# Nanobody designs against a clostridial Se/S carrier-like protein

Our target is the putative Se/S carrier protein-like domain-containing protein from Clostridium.

Target sequence: MNSFNDRNFIVIIASSNRGAFLYKKLIELGVNVEIMATPCRLSKGCTRSIKCSREQFDIIKEQAQKYNITINGIYERIIENKKYKYVKVE

Starting nanobody, numbered sequentially along the chain: EVQLVESGGGLVQAGESLRLSCAASGSTSSILQWGWYRQPPGKQREGVAAINDKGTTHYAESVKGRFAISKANAKNTVYLQMNSLRPEDTAVYYCKVDGPHNSYWGQGTQVTVSS

In silico complex, binder last:
Amino acid sequence: MNSFNDRNFIVIIASSNRGAFLYKKLIELGVNVEIMATPCRLSKGCTRSIKCSREQFDIIKEQAQKYNITINGIYERIIENKKYKYVKVE
Amino acid sequence: EVQLVESGGGLVQAGESLRLSCAASGSTSSILQWGWYRQPPGKQREGVAAINDKGTTHYAESVKGRFAISKANAKNTVYLQMNSLRPEDTAVYYCKVDGPHNSYWGQGTQVTVSS
């Protein structure tokens, strides 16, 4: 798995409870991800997102599919002029 | 509903060691992951180390081999042993705990490494 410094991607889960469940399953597998509140500009409501590295995309998508959890998008969080920008990558 | 108390920071010289502690209290049974983060002067907060409830650890490349995270389950306390400290390790160090629904941050403890 990649280092902490490569966790620049945000996986959007539409449901807070489904996001929390997916996070729990990933941690149980030893996948080093963070859980965070979805930035308001990326979601219509207060949802949970998984912050991860690119190498973790496949295992995250596999687990989401296994549990029928919809991923609403994956965004790269980029720092420009000391502000966060979000670029959809999937 | 989880409170975190960090300790162990201070001023040390390059090459020395420090041990940070983070004691959790409150509703700690839901914690799935414990982490240490740091914010160097004028920079973003970055991840340093993490340990989950099964003892699996992760480290940032910049600290691998020098820092060790451990957990004392009976005390609800996580430690960061920082060896071979360098001036670039100077930062405010934060403890974070994550459950499935909530995350909690400590207040931060300053670590300053002089040459």

Every structure and outcome here is a computer prediction of binding, and none is a measurement.

## 1. H58Y+D98E

We begin in two binder loops. H58, in CDR2, lies against target F4 and N32 and hydrogen-bonds to the G30 backbone. D98, in CDR3, touches target Y23 and I35.

The design scores far below the start, which remains our incumbent. The model cannot place it reliably, and we cannot separate the effects of the two longer side chains.

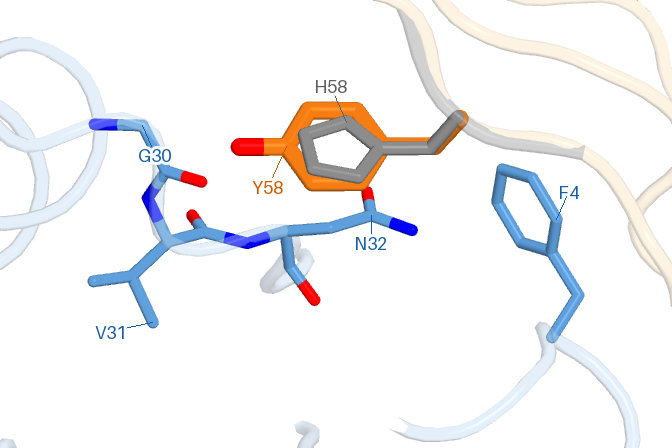
H58Y overlaid on the earlier pose near target F4, G30 and N32, with the old side chain gray, the new one orange and target residues blue. Throughout, dashed lines are the polar contacts of just the one model drawn; the description keeps to bonds found in a majority of the models.

## 2. Q33M+S103E

Binder Q33, in CDR1, rests on target I27 and hydrogen-bonds to the V33 backbone. S103, in CDR3, only grazes target I35 and R48.

This pair is expected to reduce affinity sharply, and no dependable pose emerges. Methionine cannot donate glutamine's side-chain hydrogen bond, which may matter, though the added charge at 103 could also be responsible.

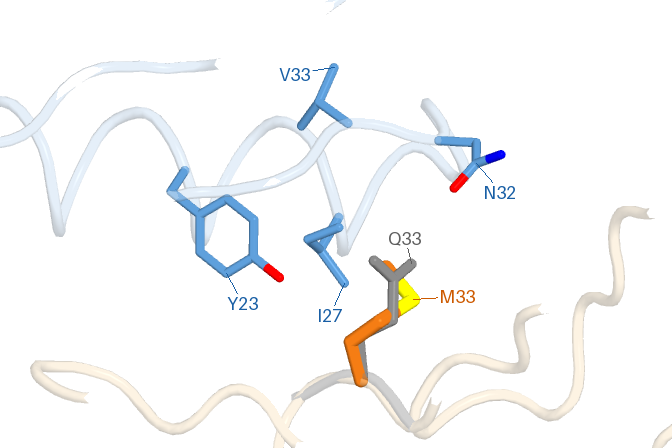
Q33M overlaid on the earlier pose, beside target I27, N32 and V33.

## 3. L32K+P100V

L32, in the binder's CDR1, leans on Y23 and K24 of a target helix. P100, in CDR3, brushes target A20, Y23, I35 and R48.

By the score, the result is far inferior, and its placement is uncertain. Lysine would bring a positive charge toward target K24, while losing proline could loosen the loop.

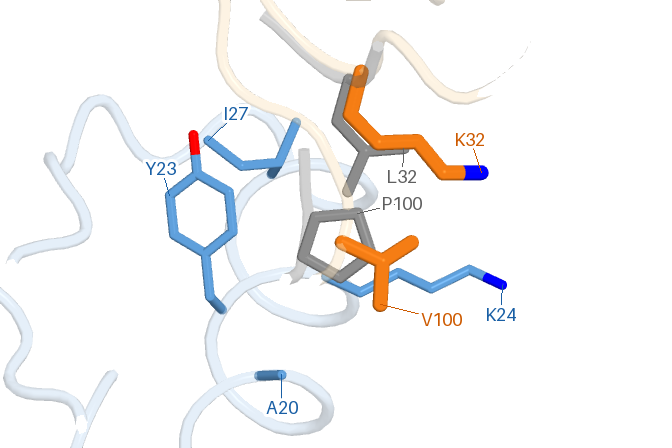
L32K+P100V overlaid on the earlier pose, near target A20, Y23 and K24.

## 4. H58L+H101W

We return to binder H58 and its bond to the target G30 backbone, adding H101, a CDR3 residue that touches target A20.

The score is essentially unchanged, so the incumbent stays. L58 loses that bond but touches target N2, S3, F4 and N32, and W101 reaches N17 as well as A20. Binder N52 trades its bond to the target I27 backbone for one to N32, which binder T56 also bonds. Gains and losses may simply cancel.

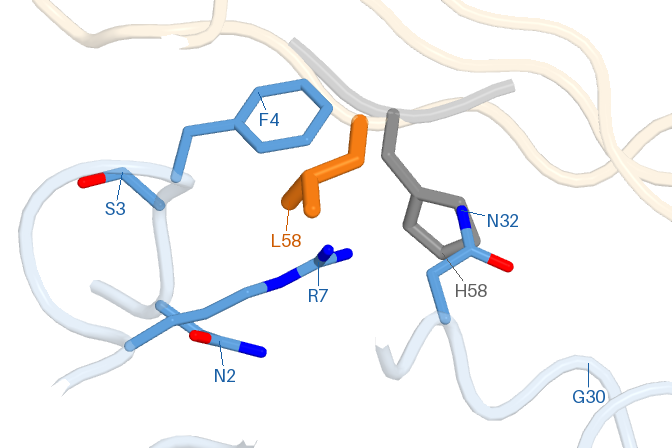
H58L beside target N2, S3, F4 and N32.

## 5. H58Y+D98E+H101Y

Here the first pair returns, again replacing the binder residues by target G30 and Y23, along with the histidine against target A20.

By the model, this design is less likely to bind than the incumbent. The deficit is smaller than in design 1, hinting that Y101 helps, but there is no trustworthy pose to show how.

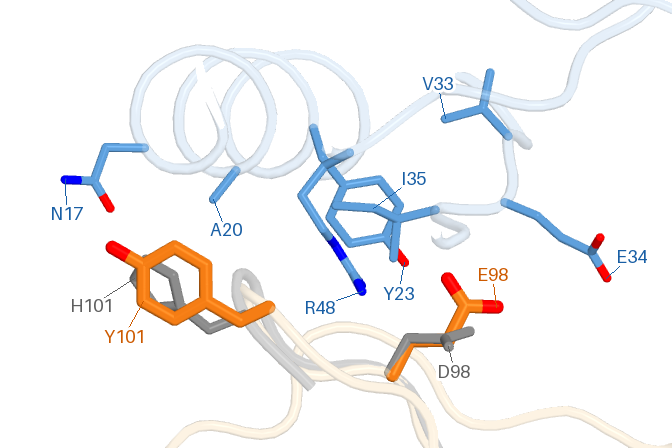
D98E+H101Y overlaid on the earlier pose, near target N17, A20, Y23 and I35.

## 6. L32W+N52I

Binder L32 meets target Y23 and K24. N52, in CDR2, touches target I27 and hydrogen-bonds to its backbone.

The score falls far below the incumbent's, with no settled binding position. Tryptophan may crowd the helix, and isoleucine has no polar group for that hydrogen bond. Either could explain the loss.

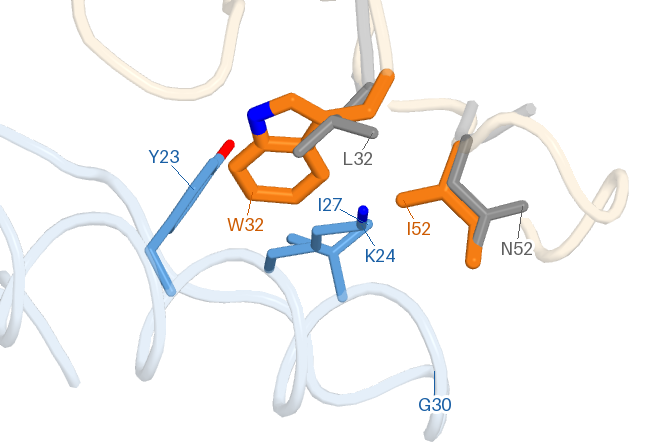
L32W+N52I overlaid on the earlier pose, near target Y23, K24 and I27.

## 7. H58Y

Now we see one replacement alone, at the binder histidine among target F4, G30 and N32.

It is inferior by the score, and its pose is doubtful. Tyrosine is therefore unhelpful here in the starting sequence, for reasons the contacts cannot tell us.

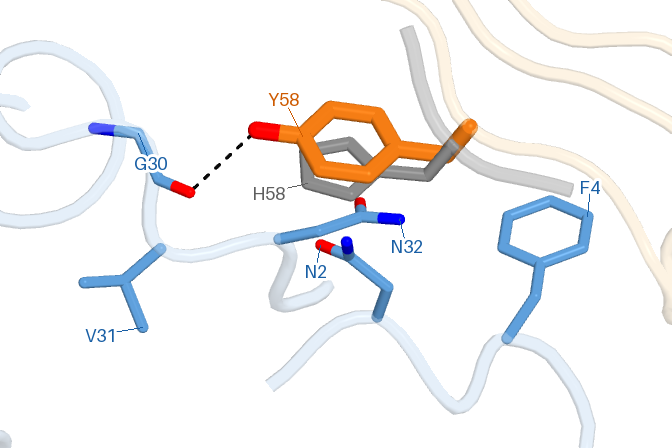
H58Y near target N2, F4, G30 and N32.

## 8. H58F+Y59W

Binder H58, bonded to the target G30 backbone, changes together with its neighbor Y59, which just reaches target F4.

The model expects reduced affinity and offers no reliable pose. Phenylalanine lacks a hydrogen-bonding group, but the bulkier residue at 59 is also a possible cause.

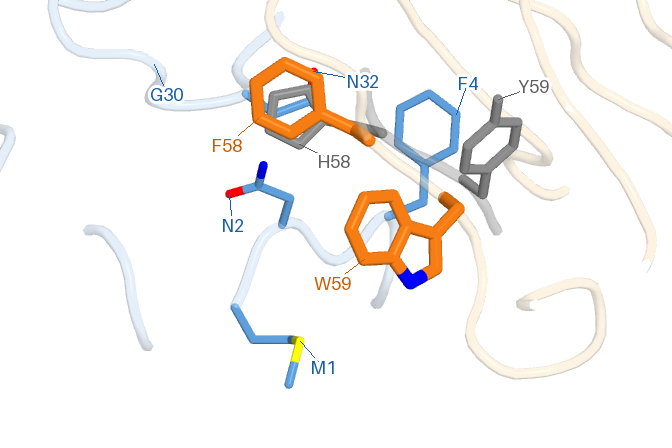
H58F+Y59W near target M1, N2, F4 and N32.

## 9. D53F+H58Y+H101Y

D53, in the binder's CDR2, has no steady contact with the target. H58 sits by target F4, G30 and N32, and H101 by A20.

This design scores above the incumbent, and all three replacements carry forward. F53 lies against target I27 and E28, and Y58 keeps the bond to the G30 backbone. Y101 touches target S16 and A20, hydrogen-bonds to N17 and bonds through its backbone to R48.

Notice that Y58 lost on its own. Plausibly, F53 adds nonpolar surface against the helix and Y101 secures CDR3, but neither is tested alone.

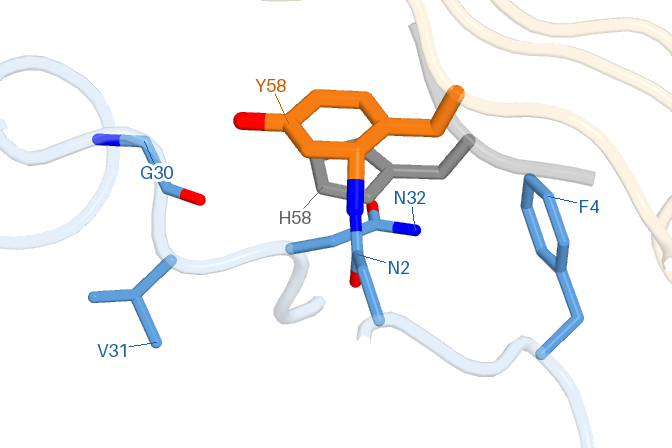
H58Y among target N2, F4, G30 and N32.

## 10. Q33R

In our new incumbent, binder Q33 still hydrogen-bonds to the target V33 backbone.

Arginine is expected to enhance affinity, and we keep it. R33 hydrogen-bonds to target N32, despite coming close to the like-charged target R7. In the binder framework, Y37 regains its bond to target E34 and Q44 its contact with I79, while binder Y58 leaves F4. The long hydrogen-bond donor may seat the nanobody better along the target's strand.

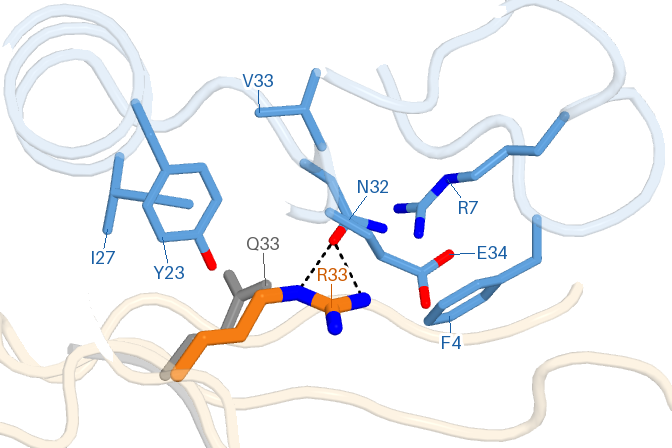
Q33R near target R7, N32, V33 and E34.

## 11. K54Q+P100I

Binder K54, in CDR2, rests against target E28. P100 makes only glancing contact with target A20, Y23 and I35.

The pair scores below the incumbent. I100 does settle against A20, but Q54 merely skims I27 and E28, and binder Y59 loses a backbone bond to target N2. Removing a positive charge beside E28 could be costly, as could giving up proline's rigidity.

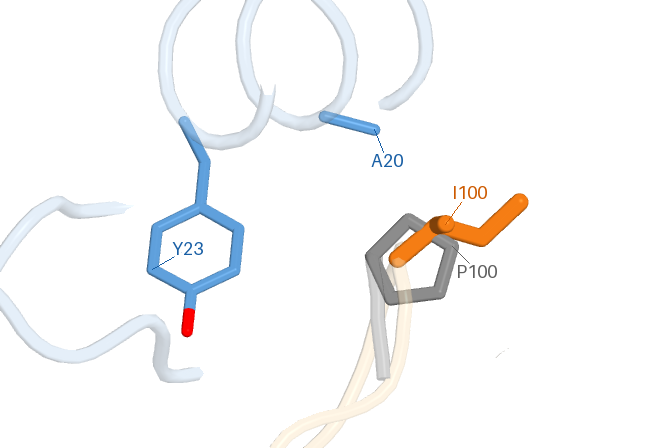
P100I beside target A20 and Y23.

## 12. D98E+G99D

Binder D98 now hydrogen-bonds to target Y23 and touches both Y23 and I35. Next door, G99 scarcely reaches those residues.

The design is superior by the score and becomes the incumbent. E98 keeps the Y23 bond, adds one to the I35 backbone and lies against target E34 despite their shared charge. D99 remains peripheral, while binder P100 settles onto target A20. Binder Y59 and S103 lose their bonds to the target.

Glutamate's reach may help, or replacing glycine may steady the loop. E98 also appeared in losing designs 1 and 5, so its value may depend on its surroundings.

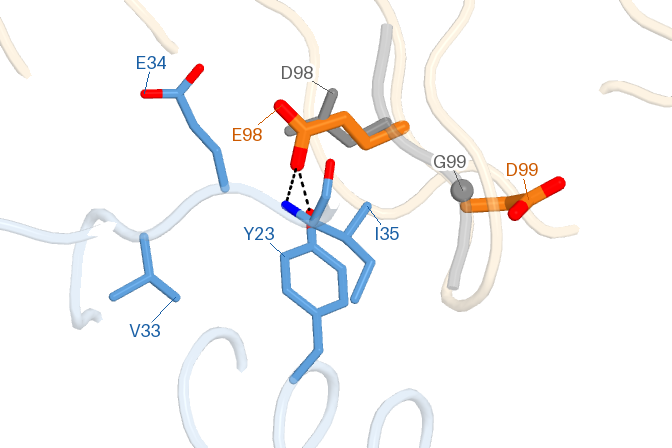
D98E+G99D near target Y23, E34 and I35.

## 13. K96Y

K96, at the base of the binder's CDR3, forms a salt bridge with target E34.

With tyrosine there, the model finds binding far less likely and cannot settle on a pose. The natural inference is that E34 needs its positive partner, perhaps especially with binder E98 nearby.

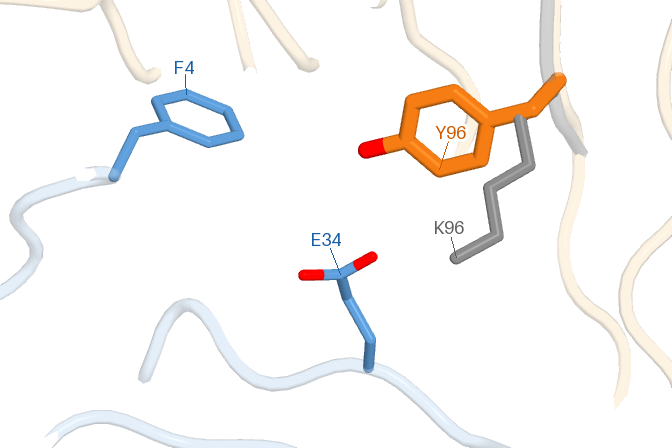
K96Y overlaid on the earlier pose, near target F4 and E34.

## 14. P100L

This time binder P100, resting on target A20, changes alone.

The score drops below the incumbent's. Leucine touches both A20 and K24, yet binder L32 loses contact with K24, and binder K54 loses its bond to the target E28 backbone. The larger, more flexible residue seems to disturb its neighbors' fit along the helix.

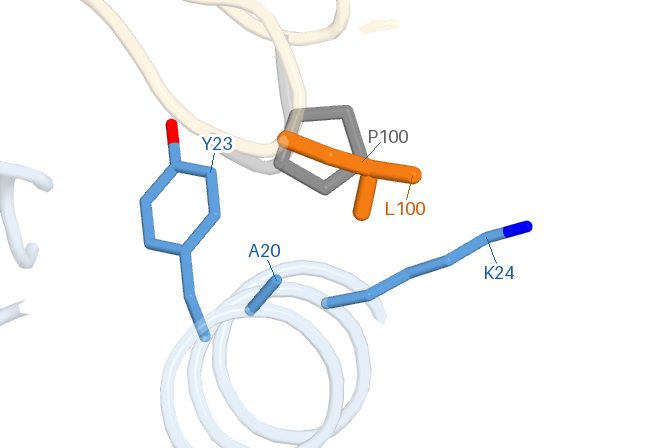
P100L beside target A20, Y23 and K24.

## 15. Y58L

Binder Y58 touches target N2, G30 and N32 and hydrogen-bonds to the G30 backbone.

The replacement is expected to reduce affinity greatly. Leucine touches target F4 and N32 but cannot make that bond. Farther away, binder Y37 loses packing against target E34, and binder E98 against Y23. Leucine was tolerated alongside W101 in design 4, so the polar ring appears important in this particular arrangement of the interface.

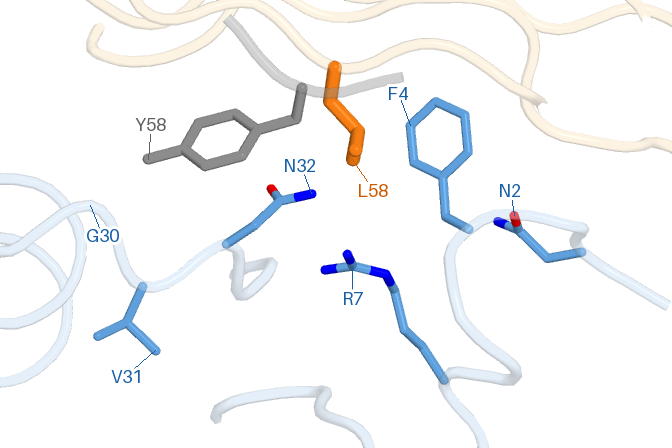
Y58L near target N2, F4, G30 and N32.

## 16. E98H+Y101R

Binder E98 hydrogen-bonds to target Y23 and the I35 backbone. Y101 covers target A20 and bonds to N17 and R48.

By the score, this design is much inferior. H98 still touches Y23 and E34 but loses the hydrogen bonds. R101 keeps its bonds yet leaves A20, as does binder P100. Lost bonds, lost packing or a new positive charge near target R48 could each contribute.

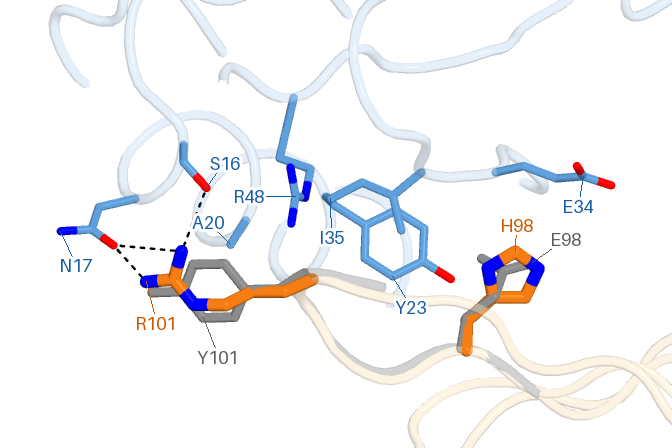
E98H+Y101R near target N17, A20, Y23, E34 and R48.

## 17. R33K+F53Y+D99E

All three replacements are conservative. Binder R33 bonds to target N32 and the V33 backbone, F53 lies on target I27 and E28, and D99 lightly touches Y23 and I35.

Together they make binding less likely, by the model. The contacts hardly change, apart from K33 sitting near the like-charged target R7. Since R33 tolerated that proximity in design 10, the contacts give no clear explanation.

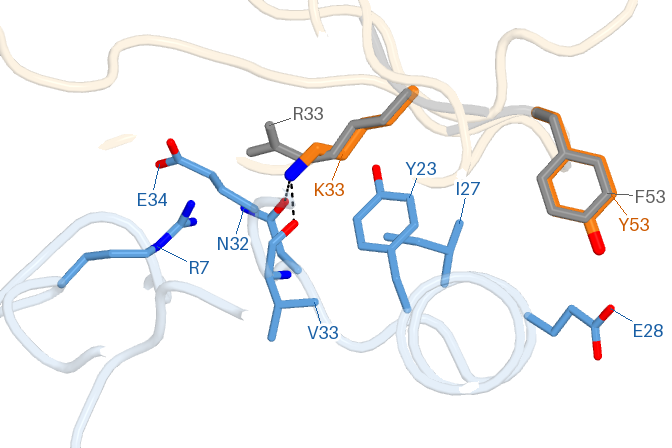
R33K+F53Y near target R7, I27, E28, N32 and V33.

## 18. L32F+P100L

Both binder positions face the target helix, L32 at Y23 and K24, and P100 at A20.

The design scores far below the incumbent. F32 retains only K24, while L100 moves from A20 to Y23 and K24. The loss exceeds that of P100L alone, suggesting that phenylalanine adds a penalty, perhaps because the larger residues compete for the same surface.

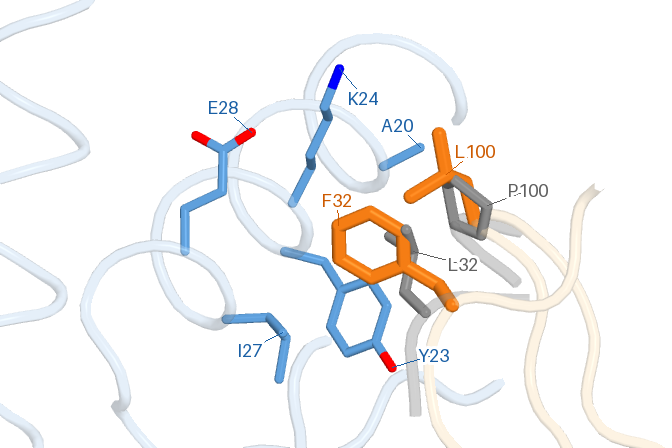
L32F+P100L near target A20, Y23 and K24.

## 19. R33Q+Y101P

Binder R33, bonded to target N32 and the V33 backbone, returns to glutamine. Y101, which engages target N17, A20 and R48, becomes proline.

Predicted affinity is reduced. Q33 turns toward target E34, bonding to Y23 and the I35 backbone, and binder Y37 loses its bond to E34. P101 keeps only the backbone bond to R48. The reversal at 33 fits design 10, though the missing tyrosine contacts may also count.

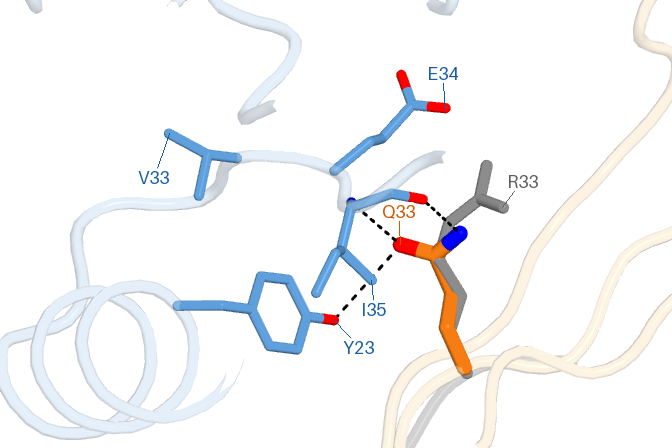
R33Q near target Y23, V33, E34 and I35, with the old binder overlaid on the new pose.

## What this target wants

The best overall is design 12, carrying Q33R+D53F+H58Y+D98E+G99D+H101Y. It scores far above the start, and the model is confident in its interface.

Final sequence: EVQLVESGGGLVQAGESLRLSCAASGSTSSILRWGWYRQPPGKQREGVAAINFKGTTYYAESVKGRFAISKANAKNTVYLQMNSLRPEDTAVYYCKVEDPYNSYWGQGTQVTVSS

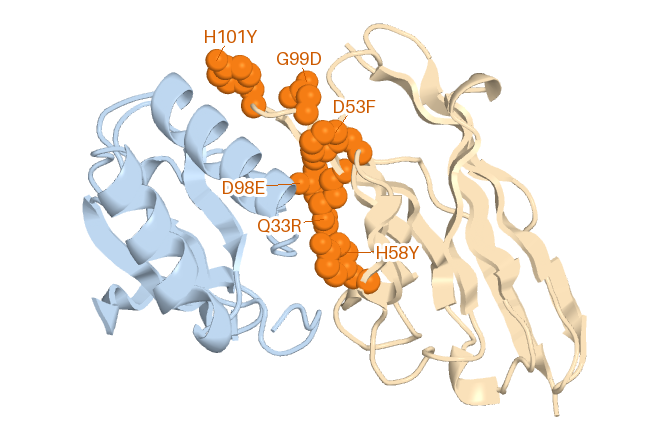
The whole final complex, with the target pale blue, the binder pale orange and side chains that differ from the start as orange spheres.

Along the target's strand, the predictions favor polar partners: binder K96 for the salt bridge to E34, with Y37 bonding alongside, and R33 for N32 and the V33 backbone. At 58 they favor a hydrogen-bonding ring facing target G30, with tyrosine succeeding only alongside other replacements.

On the target helix, they favor binder L32 against Y23 and K24, F53 against I27 and E28, a compact P100 against A20, and Y101 spanning N17, A20 and R48. Binder E98 links the helix to the strand. Support for F53, E98, D99 and Y101 comes only from combinations.

In this setting, the predictions argue against removing the charge at binder 96, putting leucine at 58, enlarging 100, or placing bulky or positive residues at 32, although those at 32 were never tried alone. A new contact seems to help only when the neighboring residues keep a good fit.